User: Which surface of UPF0102 protein HY092_04210, from a Parcubacteria group bacterium, does this nanobody cover?
Target sequence: MPSPRQQFGAWAEDAASQFLRQKGYEVLDRHVTSRHGEIDLVAKDHDTIVFVEVKARRNQSFGQAAESVTKTKLKRLRLAIEDYLSKMQWQDREVRIDLVTVEQKKDGAHKVSHLQGISL
Starting nanobody: QVQLVESGGGLVQPGGSLRLSCVASGFTGDFANSNWFRQAPGKEREFVAGVYEASGRTYYADSVKGRFTVSRDDAKNTVYLQMNSLKPEDTGVYYCKRSSIFNGKSLWGQGTQVTVSS

Computed backbone of the complex, before any changes:
């Protein structure tokens, strides 16, 4: 049985997936694992392969800077992405890393924010 | 602004060697991968070789395996293609393509001519 934390993360990934599909993306894969790390979602935005980091949180944090990925996490994600691209033989695809934050509100609603093309 | 400049092409006899360079200027971020393509007259552009920028792992089209080697000099922001045992079939314009991991766009150079002829 998944833990409550794993259940919350899975819910956030479901919400992120639906958000991206409504935005016109095709969701290609979820929970891709490699020896370097995990890719939360793989999607396609026209001809670009988009690797999506999903952050789940409860209650909005006022004044917080935009969600970011640490340099160490980004390095591990890049290596996992290279493994994925190699496995798929997609060496000539355009690639992008996005961040999707899913915030669960107290009233049961949720808010999704999407940062396209995260940087260090 | 970011620009890619290829160099090192030329005329060479079969069996000869050339080293192509692709210099990125004005770029301070990271590339996802860097690829070499070539295009002969009247043919579609084809993949030749490349490198994943995080791991440094290289990959090659079957037609050039064992003859071509990709390398990098990160201090110079440069990717190289060492071409050995050149054949007339290797003739074409060679292009460098380097992909950004952040904006989903790639940069292309203007190309450098390689001609392998007796």
């Amino acid at each position: 049985m998944p833990s409550p934390r794993q259940q919350f993360g899975a819910w956030a990934e479901d919400a992120a997936s639906q958000f991206l599909r409504q935005k016109g993306y095709e969701v290609l894969d979820r929970h891709v694992t490699s020896r370097h790390g995990e890719i939360d979602l793989v999607a396609k935005d026209h001809d670009t392969i988009v690797f999506v980091e999903v952050k789940a949180r409860r209650n909005q944090s006022f004044g917080q800077a935009a969600e970011s990925v640490t340099k160490t996490k980004l390095k591990r994600l890049r290596l996992a992405i290279e493994d994925y691209l190699s496995k798929m033989q997609w060496q000539d695809r355009e690639v992008r890393i996005d961040l999707v934050t899913v915030e669960q509100k107290k009233d049961g609603a949720h808010k999704v924010s999407h940062l396209q093309g995260i940087s260090l | 602004q970011v620009q890619l400049v290829e160099s090192g092409g030329g005329l060479v006899q079969p069996g000869g060697s050339l080293r192509l360079s692709c210099v990125a200027s004005g770029f301070t971020g990271d590339f996802a991968n860097s690829n070499w393509f070539r295009q002969a007259p009247g043919k579609e552009r084809e993949f030749v070789a490349g490198v994943y920028e995080a791991s440094g792992r290289t990959y090659y089209a079957d037609s050039v395996k064992g003859r071509f080697t990709v390398s990098r000099d990160d201090a110079k922001n440069t990717v190289y293609l060492q071409m050995n045992s050149l054949k007339p079939e290797d003739t074409g314009v060679y292009y460098c393509k380097r992909s950004s991991i952040f904006n989903g766009k790639s940069l292309w150079g203007q190309g450098t001519q390689v001609t392998v002829s007796s």

Model: It covers a mixed surface. One side is a target helix running through R78, L79, E82 and S86. Beside it lie a polar loop, Q91 to E94, and a strand, V95 to I97, that offers greasy side chains. The tail around I118 to L120 adds a little more. Acids, arginines and hydrophobic patches sit close together, so each binder position meets its own local chemistry. Nobody has measured binding here: the structures and the effects described are all a prediction model's output. Residues are numbered straight along each chain, not by an antibody scheme.

User: Start with S55R. S55 is in CDR2, the binder's second variable loop, and both its backbone and its side chain hydrogen-bond to the target's E82. What would you expect this replacement to do to the strength of binding, if anything?

Model: Weaken it, by a large margin in the prediction. The model finds no reliable placement for the R55 mutant, so there are no new contacts to read. Arginine's charge could in principle attract E82, but its bulk probably suits this tight spot poorly. The best design so far keeps S55.

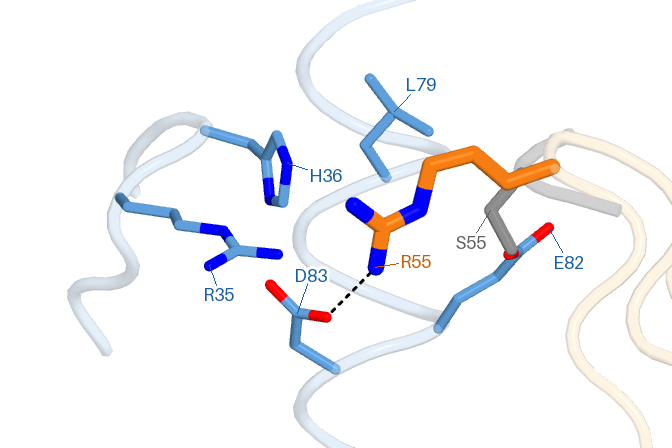
S55R in close-up, with the old side chain gray, the new one orange and the target's residues, including R35, L79 and E82, blue. Each close-up shows one of several predicted models, with close polar atoms joined by dashes; only those that persist from model to model count as bonds in the text.

User: Next, E53G, also in CDR2. E53 only skims the target's R78 and E82. Is binding lost with this one?

Model: Yes, predicted binding declines sharply. Again the model settles on no dependable pose. The slight contacts of E53 don't explain so large a drop; one possibility is that glycine makes the loop too flexible. E53 stays.

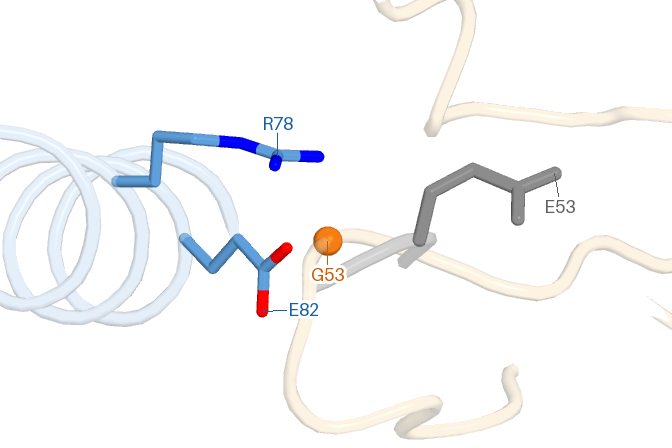
E53G laid onto the earlier design's pose, near target residues R78 and E82.

User: Further along CDR2, R57 hydrogen-bonds through its side chain to the target's S86. Does binding survive R57L intact?

Model: No, it is predicted to weaken clearly, though less drastically than with the previous two mutants. L57 makes only slight contact with S86. Leucine cannot hydrogen-bond through its side chain, which probably accounts for some of the loss. The best design so far retains R57.

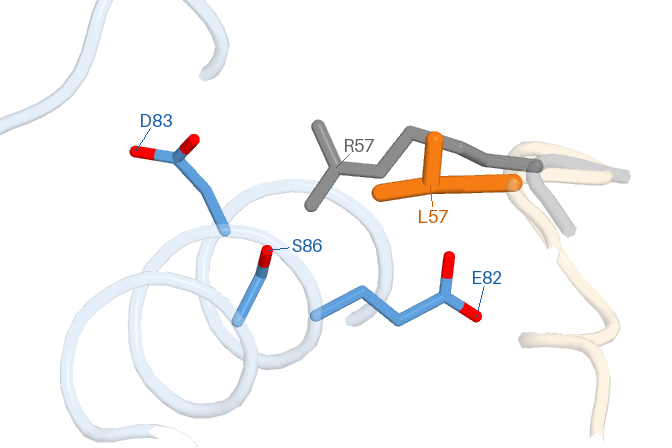
R57L beside target residues E82, D83 and S86.

User: Now Y52G. Y52, in CDR2, lies against the target's E82, L85 and S86, and its side chain hydrogen-bonds to the backbone of S86. How would you characterise the effect on binding?

Model: Unfavourable: predicted binding suffers badly. G52 has only a faint contact with E82. Nearby, F47 gains packing on Q91, Y59 moves from Q91 to S86, and the binder's E53 gains a backbone hydrogen bond to E82, but N33 loses its bond to the backbone of Q91. Glycine has no side chain to fill the space, the likeliest reason for the drop. Y52 stays.

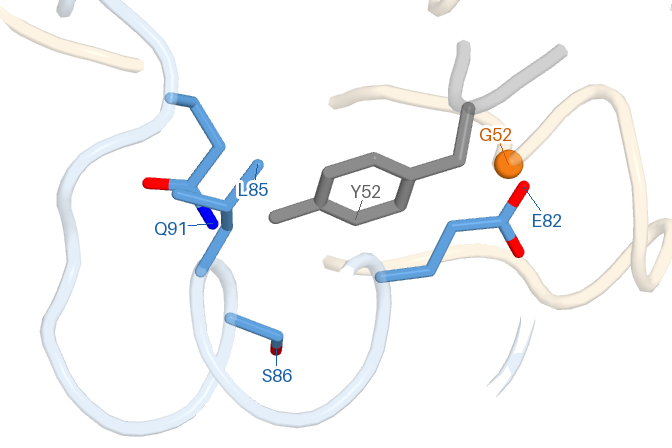
Y52G beside target residues E82, L85, S86 and Q91.

User: In CDR3, the third variable loop, S99 just grazes the target's R93 and E94. Is the S99K mutant predicted to be an improvement on the best design so far?

Model: No, a long step backward. Yet K99 gains side-chain hydrogen bonds to the backbones of Q91 and R93, and Y52 gains packing on Q91. The contacts therefore don't explain the result. Placing a positive charge near R93 may carry a cost, but E94 is close too, so that is tentative. S99 is kept.

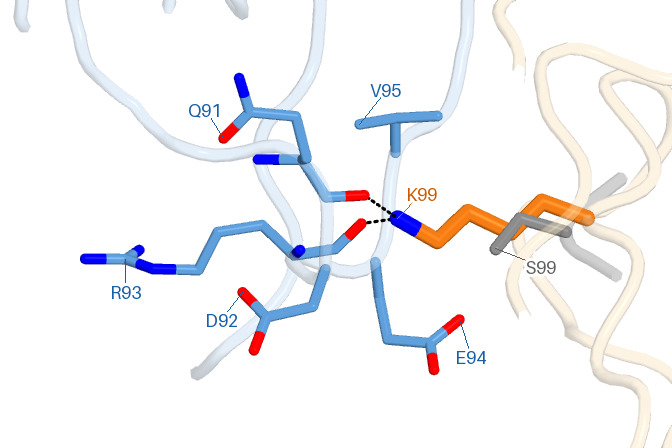
S99K beside target residues Q91, D92, R93, E94 and V95.

User: Y59, at the far end of CDR2, rests on the target's Q91. Is Y59T an upgrade?

Model: No, a downgrade in the prediction, plain but not extreme. T59 still touches Q91, and there are gains elsewhere: F47 also reaches Q91, the backbone of E53 bonds to E82, and G104 bonds to V95, backbone to backbone. Against that, Y52 loses its bond to the backbone of S86. Threonine's smaller, non-aromatic side chain probably covers Q91 less well. Y59 remains.

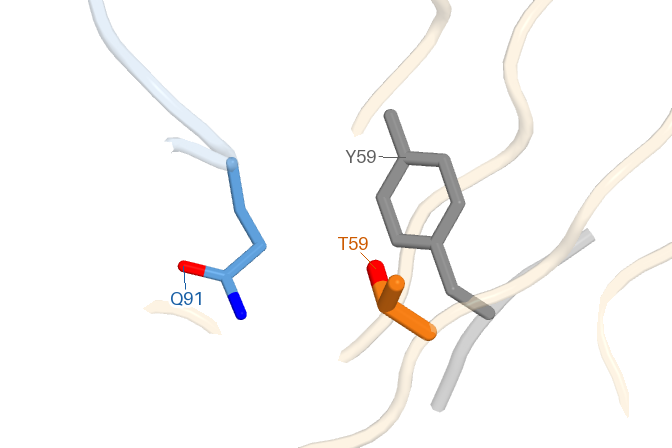
Y59T beside target residue Q91.

User: Back to position 52, where the tyrosine still touches E82, L85 and S86. What would you expect Y52E to do to the strength of binding?

Model: Weaken it greatly, according to the model, which gives no trustworthy pose for this mutant. Glutamate brings a negative charge to a spot beside the target's own E82, so repulsion is a reasonable inference. The best design so far still has Y52.

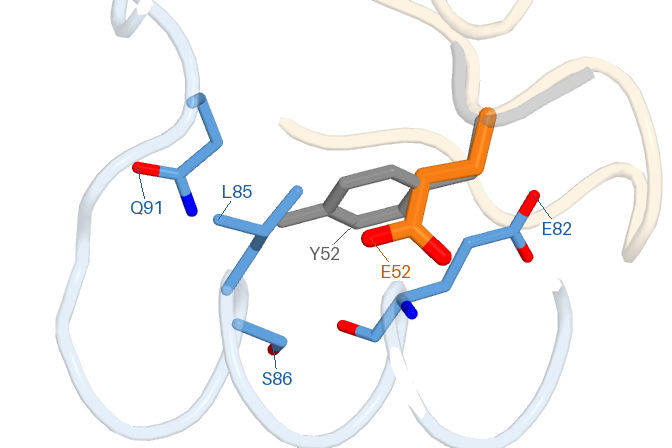
Y52E laid onto the earlier design's pose, near target residues E82, L85, S86 and Q91.

User: And Y52D, a shorter acid at the same place, facing the same three residues? Is binding lost?

Model: Yes, the predicted decline is again large, and again no pose can be relied on. Aspartate is smaller than glutamate but carries the same charge, so the same repulsion from E82 may apply. Y52 is retained.

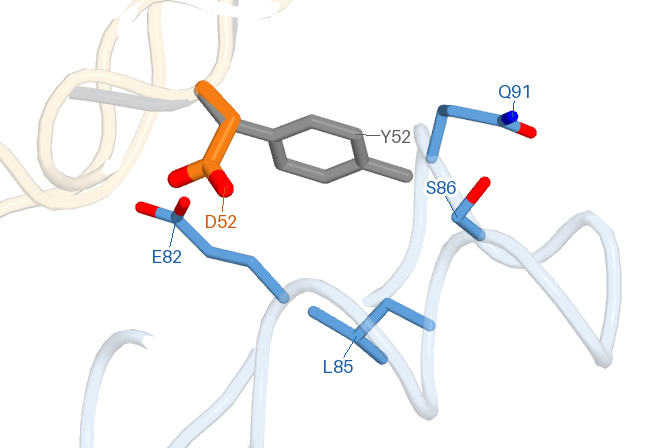
Y52D laid onto the earlier design's pose, near target residues E82, L85, S86 and Q91.

User: One more at that position: Y52L, which gives up the aromatic ring and the hydrogen bond to the backbone of S86. Does binding survive intact?

Model: Yes, and it is predicted to improve clearly. L52 packs on E82 and Q91. Around it, N33 now packs on D92 and its side chain bonds to the backbone of R93; N35 trades its bond to the backbone of Q91 for packing on D92. F37 loses contact with D92, and A54 with L79. An uncharged, greasy side chain seems to suit this spot, even without the tyrosine's hydrogen bond. L52 is carried forward in the new best design.

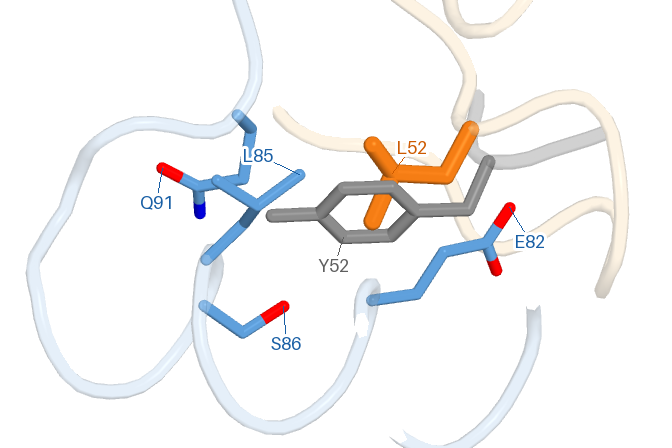
Y52L beside target residues E82, L85, S86 and Q91.

User: With L52 in place, consider K97Y. K97, in CDR3, lies near the target's acids D92 and E94, touching them lightly. Characterise the effect.

Model: Unfavourable: predicted binding suffers heavily. Y97 also makes only light contact, with D92, R93 and E94, and N33 loses its packing on D92. The likely cost is the lysine's positive charge, which complements the two acids and which tyrosine lacks. K97 stays.

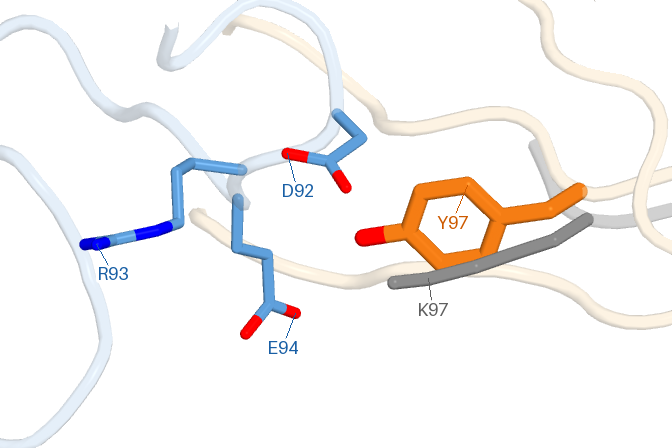
K97Y beside target residues D92, R93 and E94.

User: N33, in CDR1, the first variable loop, uses its side chain to hydrogen-bond to the backbones of Q91 and R93, and it packs on D92. Is the N33K mutant predicted to beat the best design so far?

Model: No, it is a clear step backward. K33 keeps both hydrogen bonds but packs on V95 instead of D92. K97 gains a salt bridge with E94, and I101 shifts from R78 towards I81 while gaining a backbone bond to I97. However, D30 loses its salt bridge with R78, and N35 its packing on D92. The longer, charged side chain may disturb its neighbours. N33 is kept.

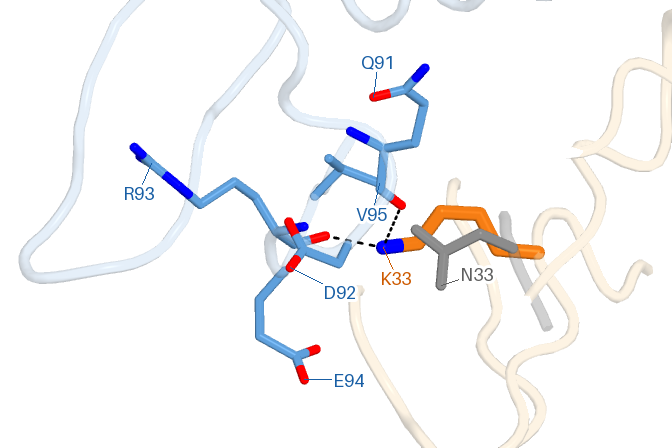
N33K beside target residues Q91, D92, R93, E94 and V95.

User: I101, in CDR3, packs on the target's R78, V95 and I97. Is I101W an upgrade?

Model: Yes, a clear upgrade in the prediction. W101 holds those three contacts and adds I81 and R96, at the price of F31's backbone hydrogen bond to R78. The larger aromatic surface probably covers more of this mostly greasy patch. The best design so far now carries both L52 and W101.

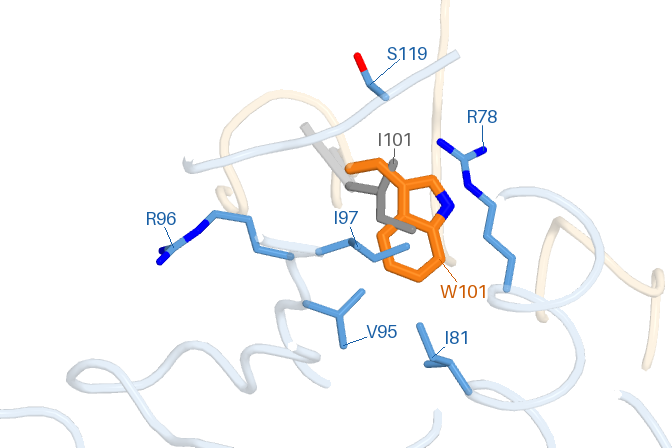
I101W beside target residues R78, I81, V95, R96, I97 and S119.

User: On that design, what would S106Y do to the strength of binding? S106, in CDR3, packs on E94 and hydrogen-bonds to it through both backbone and side chain.

Model: Probably weaken it, by a clear but not extreme amount. Y106 still packs on E94, but both hydrogen bonds go. The bulkier side chain may keep the loop from sitting close enough to form them. S106 remains.

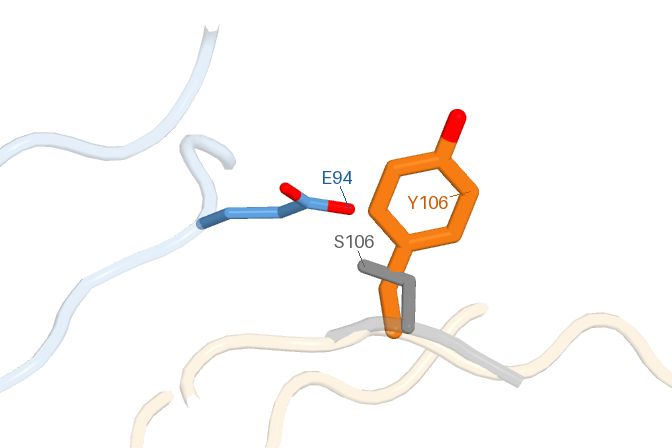
S106Y beside target residue E94.

User: In CDR2, A54 packs on R78 and E82, and its backbone hydrogen-bonds to E82. Is binding lost with A54R?

Model: Predicted binding declines, plainly rather than drastically. R54 keeps the backbone bond and packs on K75, R78 and L79. That is more side-chain contact, but it brings a positive charge close to the target's K75, so repulsion is a likely cost. A54 stays.

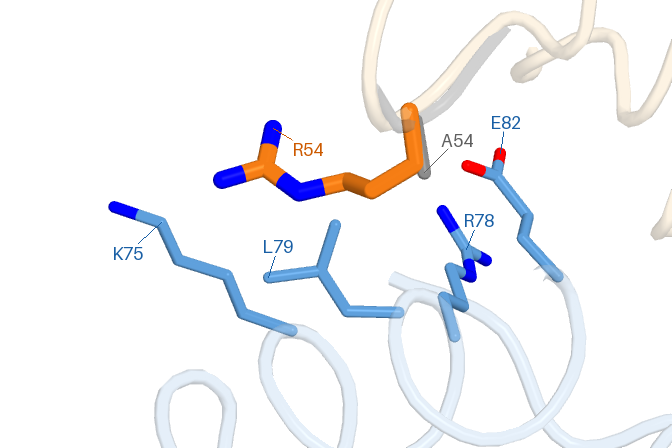
A54R beside target residues K75, R78, L79 and E82.

User: Return to S55, still bonded to E82 through backbone and side chain. Does binding survive S55Y intact?

Model: No, it weakens clearly in the prediction. Y55 keeps the backbone bond to E82, hydrogen-bonds to R35 and packs on H36 and L79, but the side-chain bond to E82 is gone. The new contacts evidently don't compensate, perhaps because the larger side chain fits less comfortably. S55 is retained.

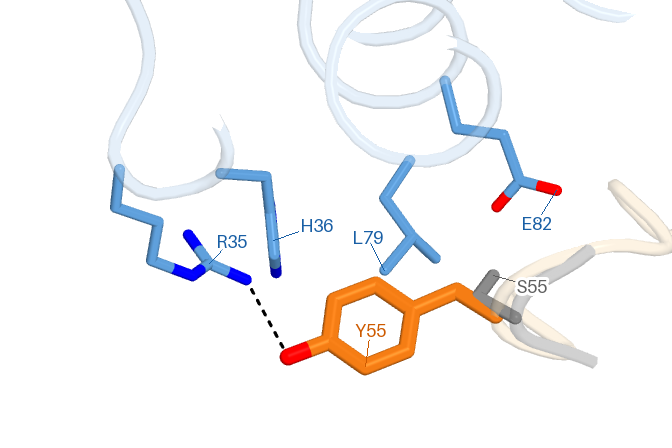
S55Y beside target residues R35, H36, L79 and E82.

User: And W101E? W101 now packs on R78, I81, V95, R96 and I97. Characterise the effect.

Model: Unfavourable: predicted binding suffers severely. E101 has no lasting contact with the target, and the whole pose shifts. D30 loses its salt bridge with R78, N33 its packing on D92, and S106 its backbone bond to E94. A charged side chain is a poor substitute for a large aromatic one against greasy residues, despite the arginines nearby. W101 stays.

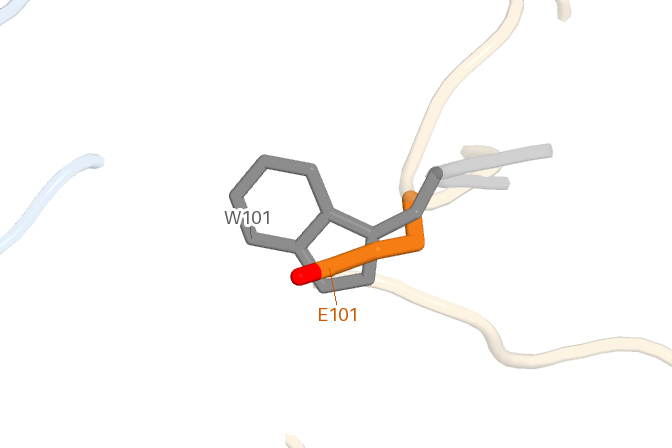
W101E, with the earlier binder laid onto the new pose; no target residue is close enough to be drawn.

User: Which design stands as the overall best?

Model: The one with two replacements, Y52L and I101W. It is predicted to bind far better than the starting nanobody, and its modelled interface is confident.
Best design: QVQLVESGGGLVQPGGSLRLSCVASGFTGDFANSNWFRQAPGKEREFVAGVLEASGRTYYADSVKGRFTVSRDDAKNTVYLQMNSLKPEDTGVYYCKRSSWFNGKSLWGQGTQVTVSS

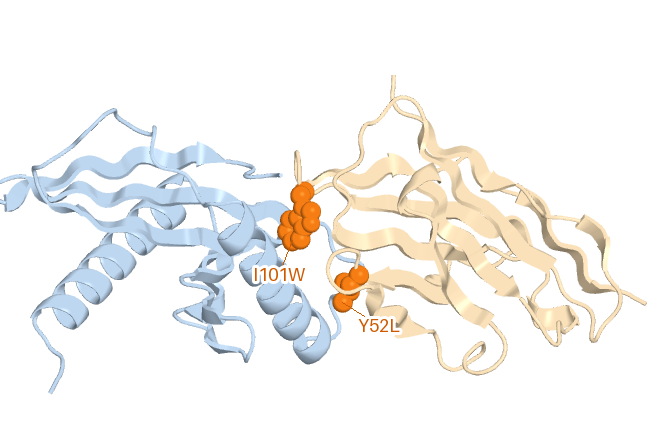
The whole complex, target pale blue and binder pale orange, with the side chains that differ from the start as orange spheres.

User: What, then, does this target want from a binder?

Model: The predictions favor a large aromatic at 101, against R78, I81 and the V95 to I97 strand: tryptophan outranks isoleucine, and glutamate fails badly. At 52 they favor a greasy side chain: leucine outranks tyrosine, while glycine and both acids fall far behind.

Around the target's E82, they favor small residues, A54 and S55. Larger replacements there lose ground even when they gain contacts. S106 likewise keeps its bonds to E94 better than tyrosine does.

Near the polar loop, they favor N33 over lysine, K97's positive charge beside D92 and E94, and tyrosine over threonine at 59. R57 is preferred to leucine; in the best design it forms a salt bridge with D83.

E53 and S99 are also best left alone, though their contacts don't show why. What to avoid is acid at 52 or 101, added positive charge near K75, and bulk where a small residue already bonds well. Extra contacts alone are no guarantee of a better prediction.